# Refining a nanobody against a Caulobacter RelE/ParE toxin

The nanobody covers a largely helical surface of its target, a RelE/ParE family toxin from a Caulobacter type II toxin-antitoxin system. Aromatic and aliphatic side chains lie among acidic ones across this surface.

Target sequence: MRARLVDLTPEAELDLYRLYDWLFERSPKAATRLVDTFERVFENLATASDRGRDLGEGLRELIVPFGERSYVVRYETTASQVLVARVWHGLEQR

Starting nanobody: EVQLVESGGGVVQPGGSLRLSCVASRINIRYNFFAWYRQTPGNQRDWLATINPDGKTSYADSVKGRFTVSRDNAKNTVYLQMNSLRPEDTALYYCRDLVPFYWGQGTLVTVSS

Modelled complex:
Amino acid sequence: MRARLVDLTPEAELDLYRLYDWLFERSPKAATRLVDTFERVFENLATASDRGRDLGEGLRELIVPFGERSYVVRYETTASQVLVARVWHGLEQR
Amino acid sequence: EVQLVESGGGVVQPGGSLRLSCVASRINIRYNFFAWYRQTPGNQRDWLATINPDGKTSYADSVKGRFTVSRDNAKNTVYLQMNSLRPEDTALYYCRDLVPFYWGQGTLVTVSS
């Protein structure tokens, strides 16, 4: 199985900072776990990019459980790359 | 490629102090969250401290009051000041850019009597 390079768009990086910062203000420990969780999810996408729900045109969404909550990762795939486009809290309108 | 290089580890007696440095290249640390972790053999990396872009810090209970995270944006460097060191602080210490997920190679701290 060949691994794809996994990168984040500037928008996805800002999304992660916003989600982390919000959680950090409430629980720094939970915010740290959030970052650890996303690191593992993105590493997994390098070899399992078809996990997410197919939205067409190479675009997919993956639900990431986190305690009683969830997050949504929207990403694109090509033959050699996974590009994380956006990240939202599961209750956000997108 | 982004690189994070830790230094300042060494051998110190209980009650002593060390200052670790993490020099970043190919990123501007001004906009990023940085954290220090440590790891003992056979265990997962444990979070110790975080510093936000606005300078806000947070610490794990095991090190609060003894360790201080800081940064110097002009030197593109993050620091961990470790005081009142104990034998249980013996570990490999890592700095980490929280987004996007970069890790240093680690610097060894040994606290021995």

All structures and outcomes here come from computation, not experiment. Residues are numbered sequentially along each chain, without an antibody numbering scheme. Each design mutates the best design so far and is compared with it.

## The rim and the CDR3 loop

The first design makes T57->M in the nanobody's CDR2, where threonine only grazes target F24. Predicted affinity is about the same. Methionine finds no lasting contact, so this position probably contributes little, and T57 stays.

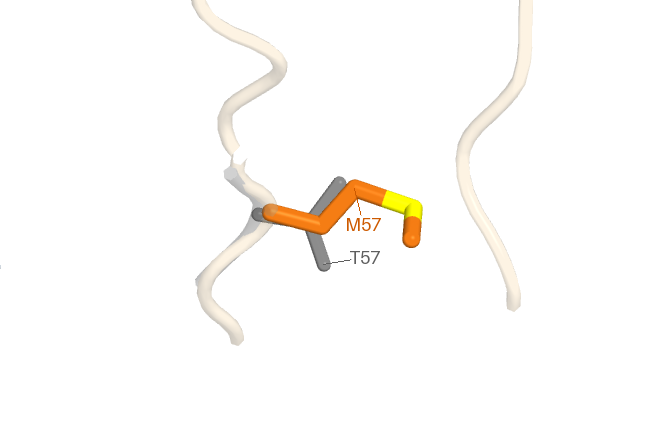
T57->M, with the old side chain gray and the new one orange; target residues, blue in these close-ups, are too distant to appear here. Here and below, any dashes link polar atoms that lie close in one sampled model; the text goes by what most predictions agree on, which may be fewer bonds.

Next come Y31->H in CDR1 and F101->H in CDR3. Y31 brushes target Y17, while F101 rests against target V35, F38, E39 and F42. The pair has little predicted effect and is not kept. H31 still brushes Y17, H101 retains only E39, and nanobody D54 comes near the like-charged target D21. These contacts do not explain why the ranking holds.

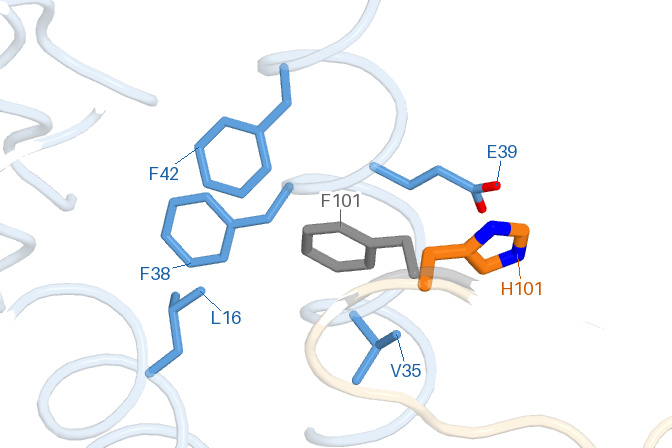
F101->H beside target V35, F38, E39 and F42.

V99->S replaces a CDR3 valine that lies against target E13, L16 and Y17 and makes a backbone hydrogen bond to Y17. The design ranks about level, so valine stays. Serine touches target Y20 instead. New contacts elsewhere may compensate, including a salt bridge from nanobody D61 to target K29 and a hydrogen bond from nanobody T50 to target T32.

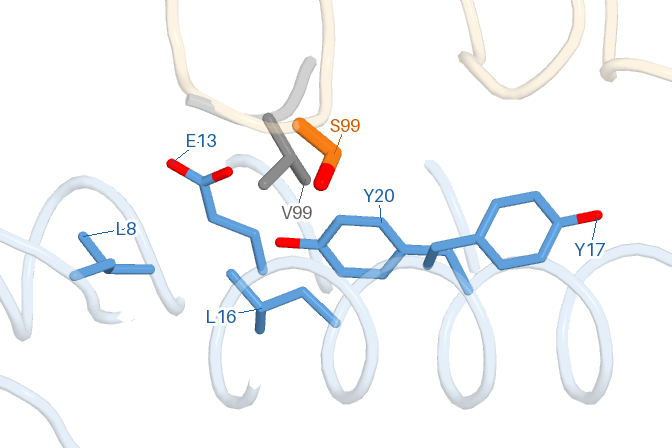
V99->S near target E13, L16, Y17 and Y20.

Y31->N and V99->I together revisit the tyrosine skimming target Y17 and the valine against target E13, L16 and Y17. This design outperforms the start in silico and becomes the best so far. N31 remains peripheral. I99 keeps L16, Y17 and the backbone hydrogen bond and reaches target V35, while nanobody P100 now meets E13. Isoleucine's extra carbon may fill the hydrophobic space better, though neither mutation is tested alone.

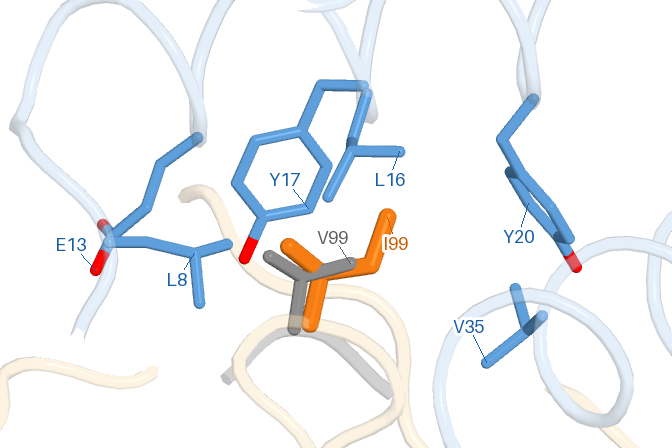
V99->I among target L16, Y17, Y20 and V35.

## The acidic pair and the hydrophobic patch

R96->W and I99->R alter two CDR3 residues. R96 forms salt bridges with target D36 and E39, and I99 contacts target L16, Y17 and V35. Predicted affinity falls, and the pair is dropped. The complex cannot be modelled reliably, so lost charge pairing and a charge placed among hydrophobic groups are only possible causes.

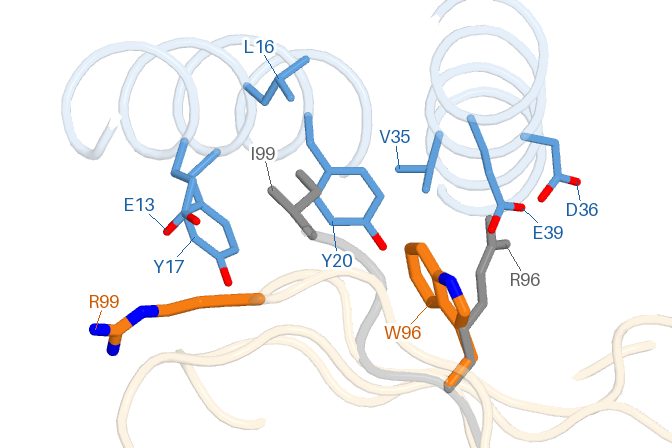
R96->W and I99->R laid onto the earlier design's pose, near target L16, Y17, D36 and E39.

R96->V changes only the arginine that bridges target D36 and E39. The design ranks far lower and is discarded. No dependable binding pose emerges, but this single mutation shows that the position matters. Short, neutral valine presumably cannot replace a long, positive side chain between two carboxylates.

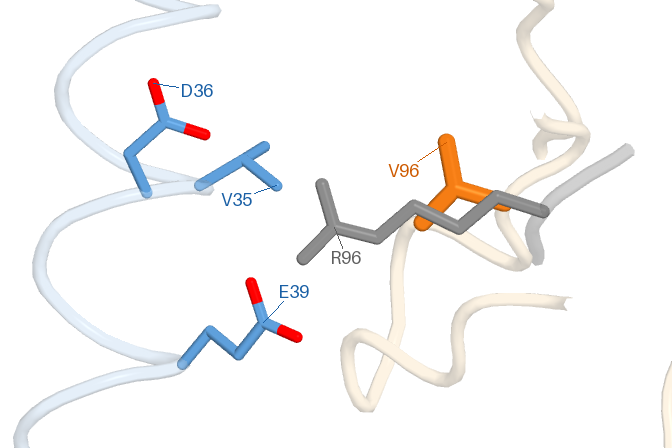
R96->V beside target V35, D36 and E39.

R96->T is paired with F101->M. The arginine holds the same acidic pair, and the phenylalanine now nestles among target L8, L16, V35, F38, E39 and F42. The predicted effect is strongly negative, so neither is kept. The pose is again uncertain. Threonine is polar but uncharged, and the missing salt bridges could account for the drop, leaving methionine's share unknown.

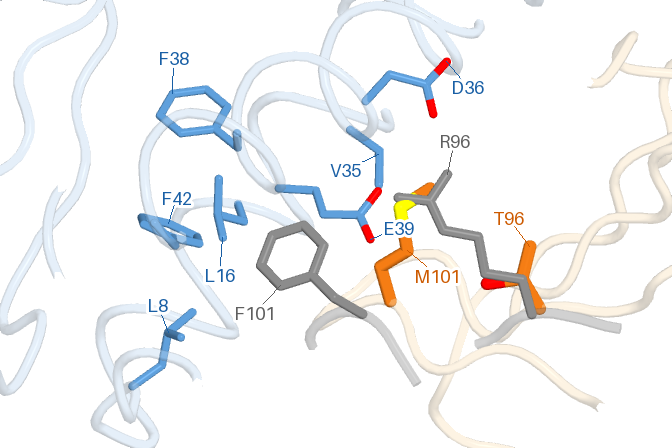
R96->T and F101->M near target V35, D36, F38, E39 and F42.

F101->K alone replaces the ring in that mostly hydrophobic target patch. It underperforms by a wide margin in silico, and F101 stays. With no trustworthy pose, the reason is an inference: burying lysine's charge probably costs more than nearby target E39 can repay.

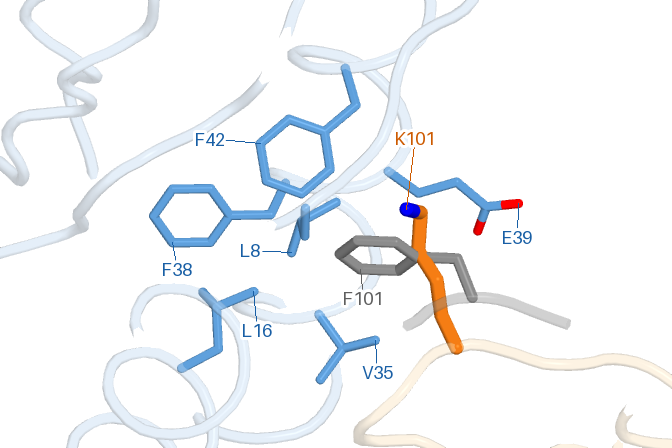
F101->K facing target L8, L16, V35, F38, E39 and F42.

Another design combines N52->D, at a CDR2 residue touching target F24, with F101->H in the same hydrophobic patch. It ranks lower and is set aside. D52 still touches F24, H101 keeps only V35 and E39, and nanobody P100 loses target E13. Thinner packing may hurt, but histidine was tolerated in an earlier pairing, so the added negative charge near an acidic surface is also a suspect.

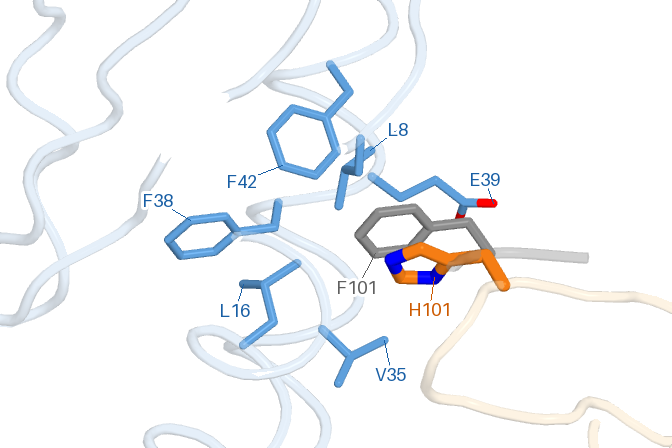
F101->H with target L16, V35, F38, E39 and F42.

I99->W enlarges the residue lying against target L16, Y17 and V35. Predicted affinity drops, so isoleucine remains. Tryptophan adds target F38 but loses the backbone hydrogen bond to Y17, while nanobody P100 and F101 let go of target E13 and L8, respectively. The bulky ring probably displaces the loop, so an added contact need not be a gain.

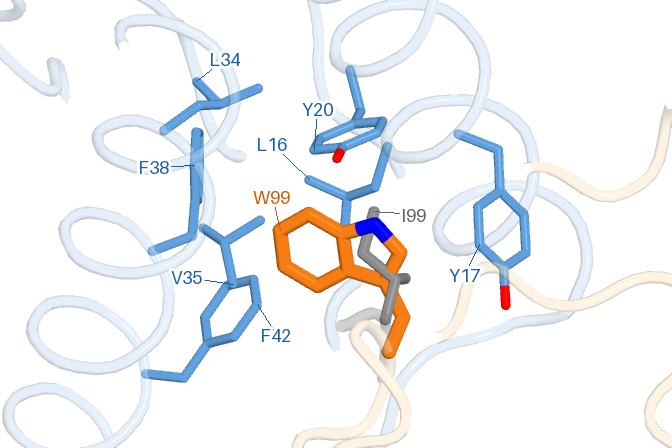
I99->W among target L16, Y17, V35 and F38.

## Around target E13 and Y17

R30->E changes a CDR1 residue with no persistent target contact, and P100->R changes the CDR3 proline resting on target E13. Predicted affinity rises sharply, making this the best design so far. E30 stays clear of the target, whereas R100 forms a salt bridge with E13. Nanobody N52 trades its contact with target F24 for a hydrogen bond to target D21, and the hydrogen bonds from nanobody Y37 to target D36 and from I99 to target Y17 disappear. The new salt bridge is the likeliest cause of the gain, although the two mutations are not separated.

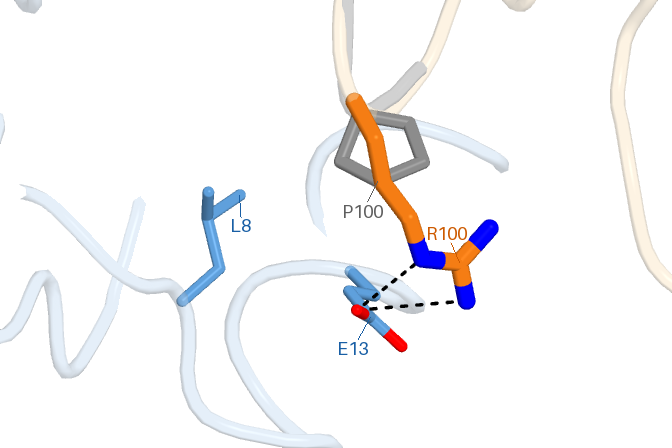
P100->R near target L8 and E13.

P53->S replaces a CDR2 proline that leans on target Y17. The predicted effect is positive, and serine is carried forward. S53 keeps the packing and adds hydrogen bonds to Y17 through both backbone and side chain. Serine offers a hydroxyl and a backbone NH that proline lacks, which probably suits the tyrosine's polar tip.

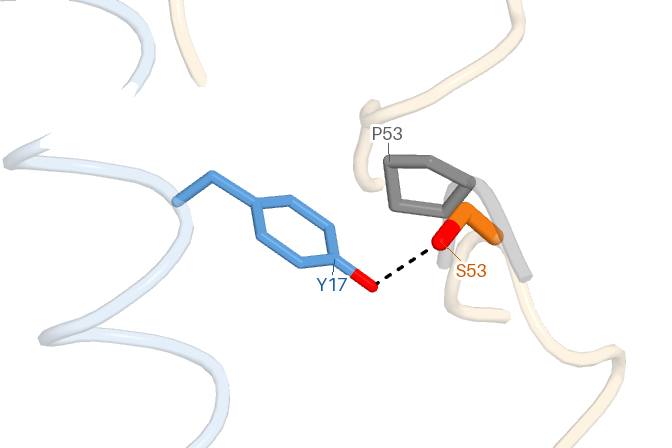
P53->S beside target Y17.

F33->W and F101->S come together. F33 in CDR1 lies across target Y17, Y20, D21 and F24, and F101 covers target V35, F38, E39 and F42. The design ranks much lower and is not kept. W33 gains a hydrogen bond to D21 but leaves Y17, and S101 touches only E39, with a hydrogen bond. Nanobody N52 and S53 also lose their hydrogen bonds to the target. Either the disturbed CDR2 contacts or the vacated hydrophobic patch could be responsible.

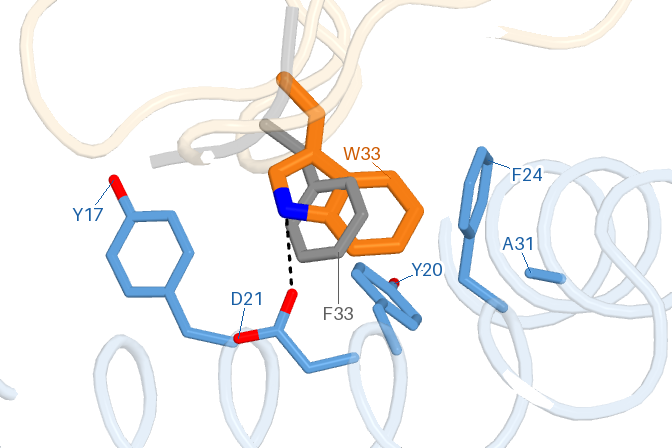
F33->W against target Y17, Y20, D21 and F24.

S53->P and I99->V restore two starting residues. S53 hydrogen-bonds to target Y17, and I99 at this stage touches target E13, L16, Y17 and Y20. Predicted affinity falls steeply, so both reversions are dropped. Valine keeps the same partners, but proline has no stable target contact. This points to position 53, in agreement with the earlier single mutation, though valine may contribute.

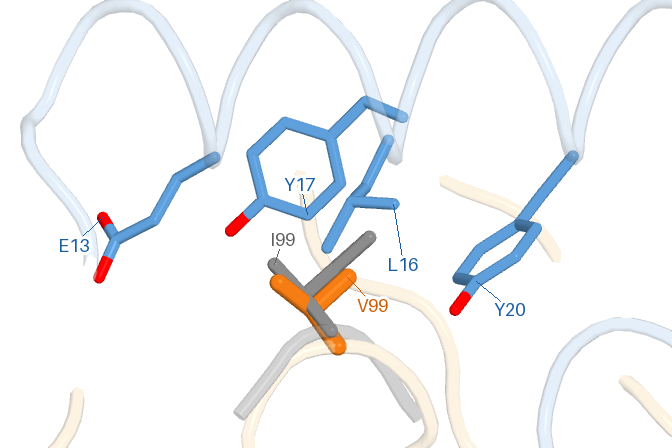
I99->V with target E13, L16, Y17 and Y20.

## The CDR3 footing and the flanking charges

L98->F and I99->W enlarge neighbouring CDR3 residues, the first touching target V35 and the second target E13, L16, Y17 and Y20. The design underperforms heavily in silico and is discarded. F98 adds Y20 and W99 exchanges Y17 for V35, but the nanobody shifts, and its F33 loses target Y20, D21 and F24. The two rings probably need more room than this surface offers.

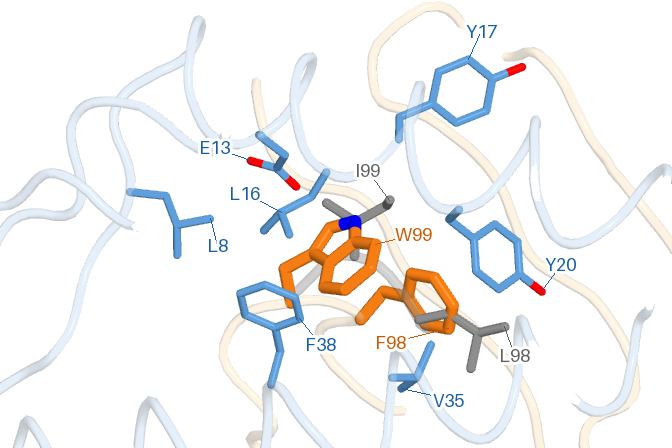
L98->F and I99->W near target L16, Y17, Y20 and V35.

K56->T and R96->N replace the CDR2 lysine that pairs with target E25 and the arginine that pairs with target D36 and E39. The predicted effect is large and negative, and neither is retained. The model gives no convincing pose. Losing charge pairing is a plausible cause, but because replacing R96 alone is so costly, the importance of K56 stays unresolved.

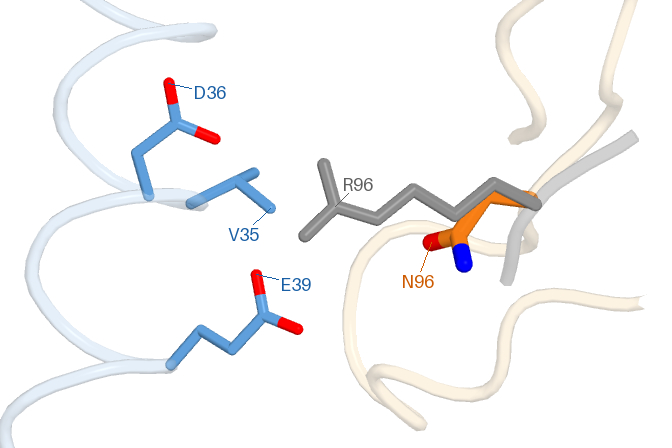
R96->N beside target V35, D36 and E39.

## What the target asks of a binder

The best design overall carries R30->E, Y31->N, P53->S, V99->I and P100->R. It ranks far above the start, and its interface is predicted with confidence.

Final nanobody: EVQLVESGGGVVQPGGSLRLSCVASRINIENNFFAWYRQTPGNQRDWLATINSDGKTSYADSVKGRFTVSRDNAKNTVYLQMNSLRPEDTALYYCRDLIRFYWGQGTLVTVSS

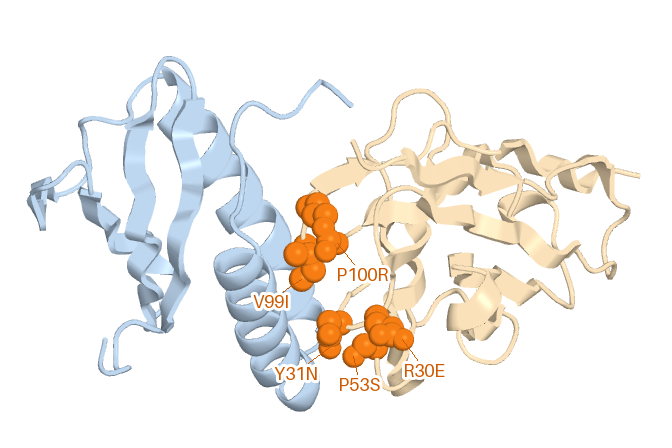
The final complex, with the target pale blue, the nanobody pale orange and the side chains that differ from the start as orange spheres.

The predictions favor a hydrophobic centre flanked by positive charges. Nanobody F101 covers target V35, F38 and F42, with L98 and the medium-sized I99 packing alongside, while F33 spans target Y17, Y20 and F24. At position 53, a small hydrogen-bonding serine suits target Y17.

Among the charges, arginine at nanobody position 96, facing target D36 and E39, has the firmest support, since every design lacking it ranks lower. R100 pairs with target E13 and K56 with target E25, though neither is tested alone.

The predictions argue against neutral residues at nanobody position 96, lysine at 101, tryptophan at 99 and proline at 53. Added bulk in CDR3 deserves particular caution, because it can gain a local contact while loosening others.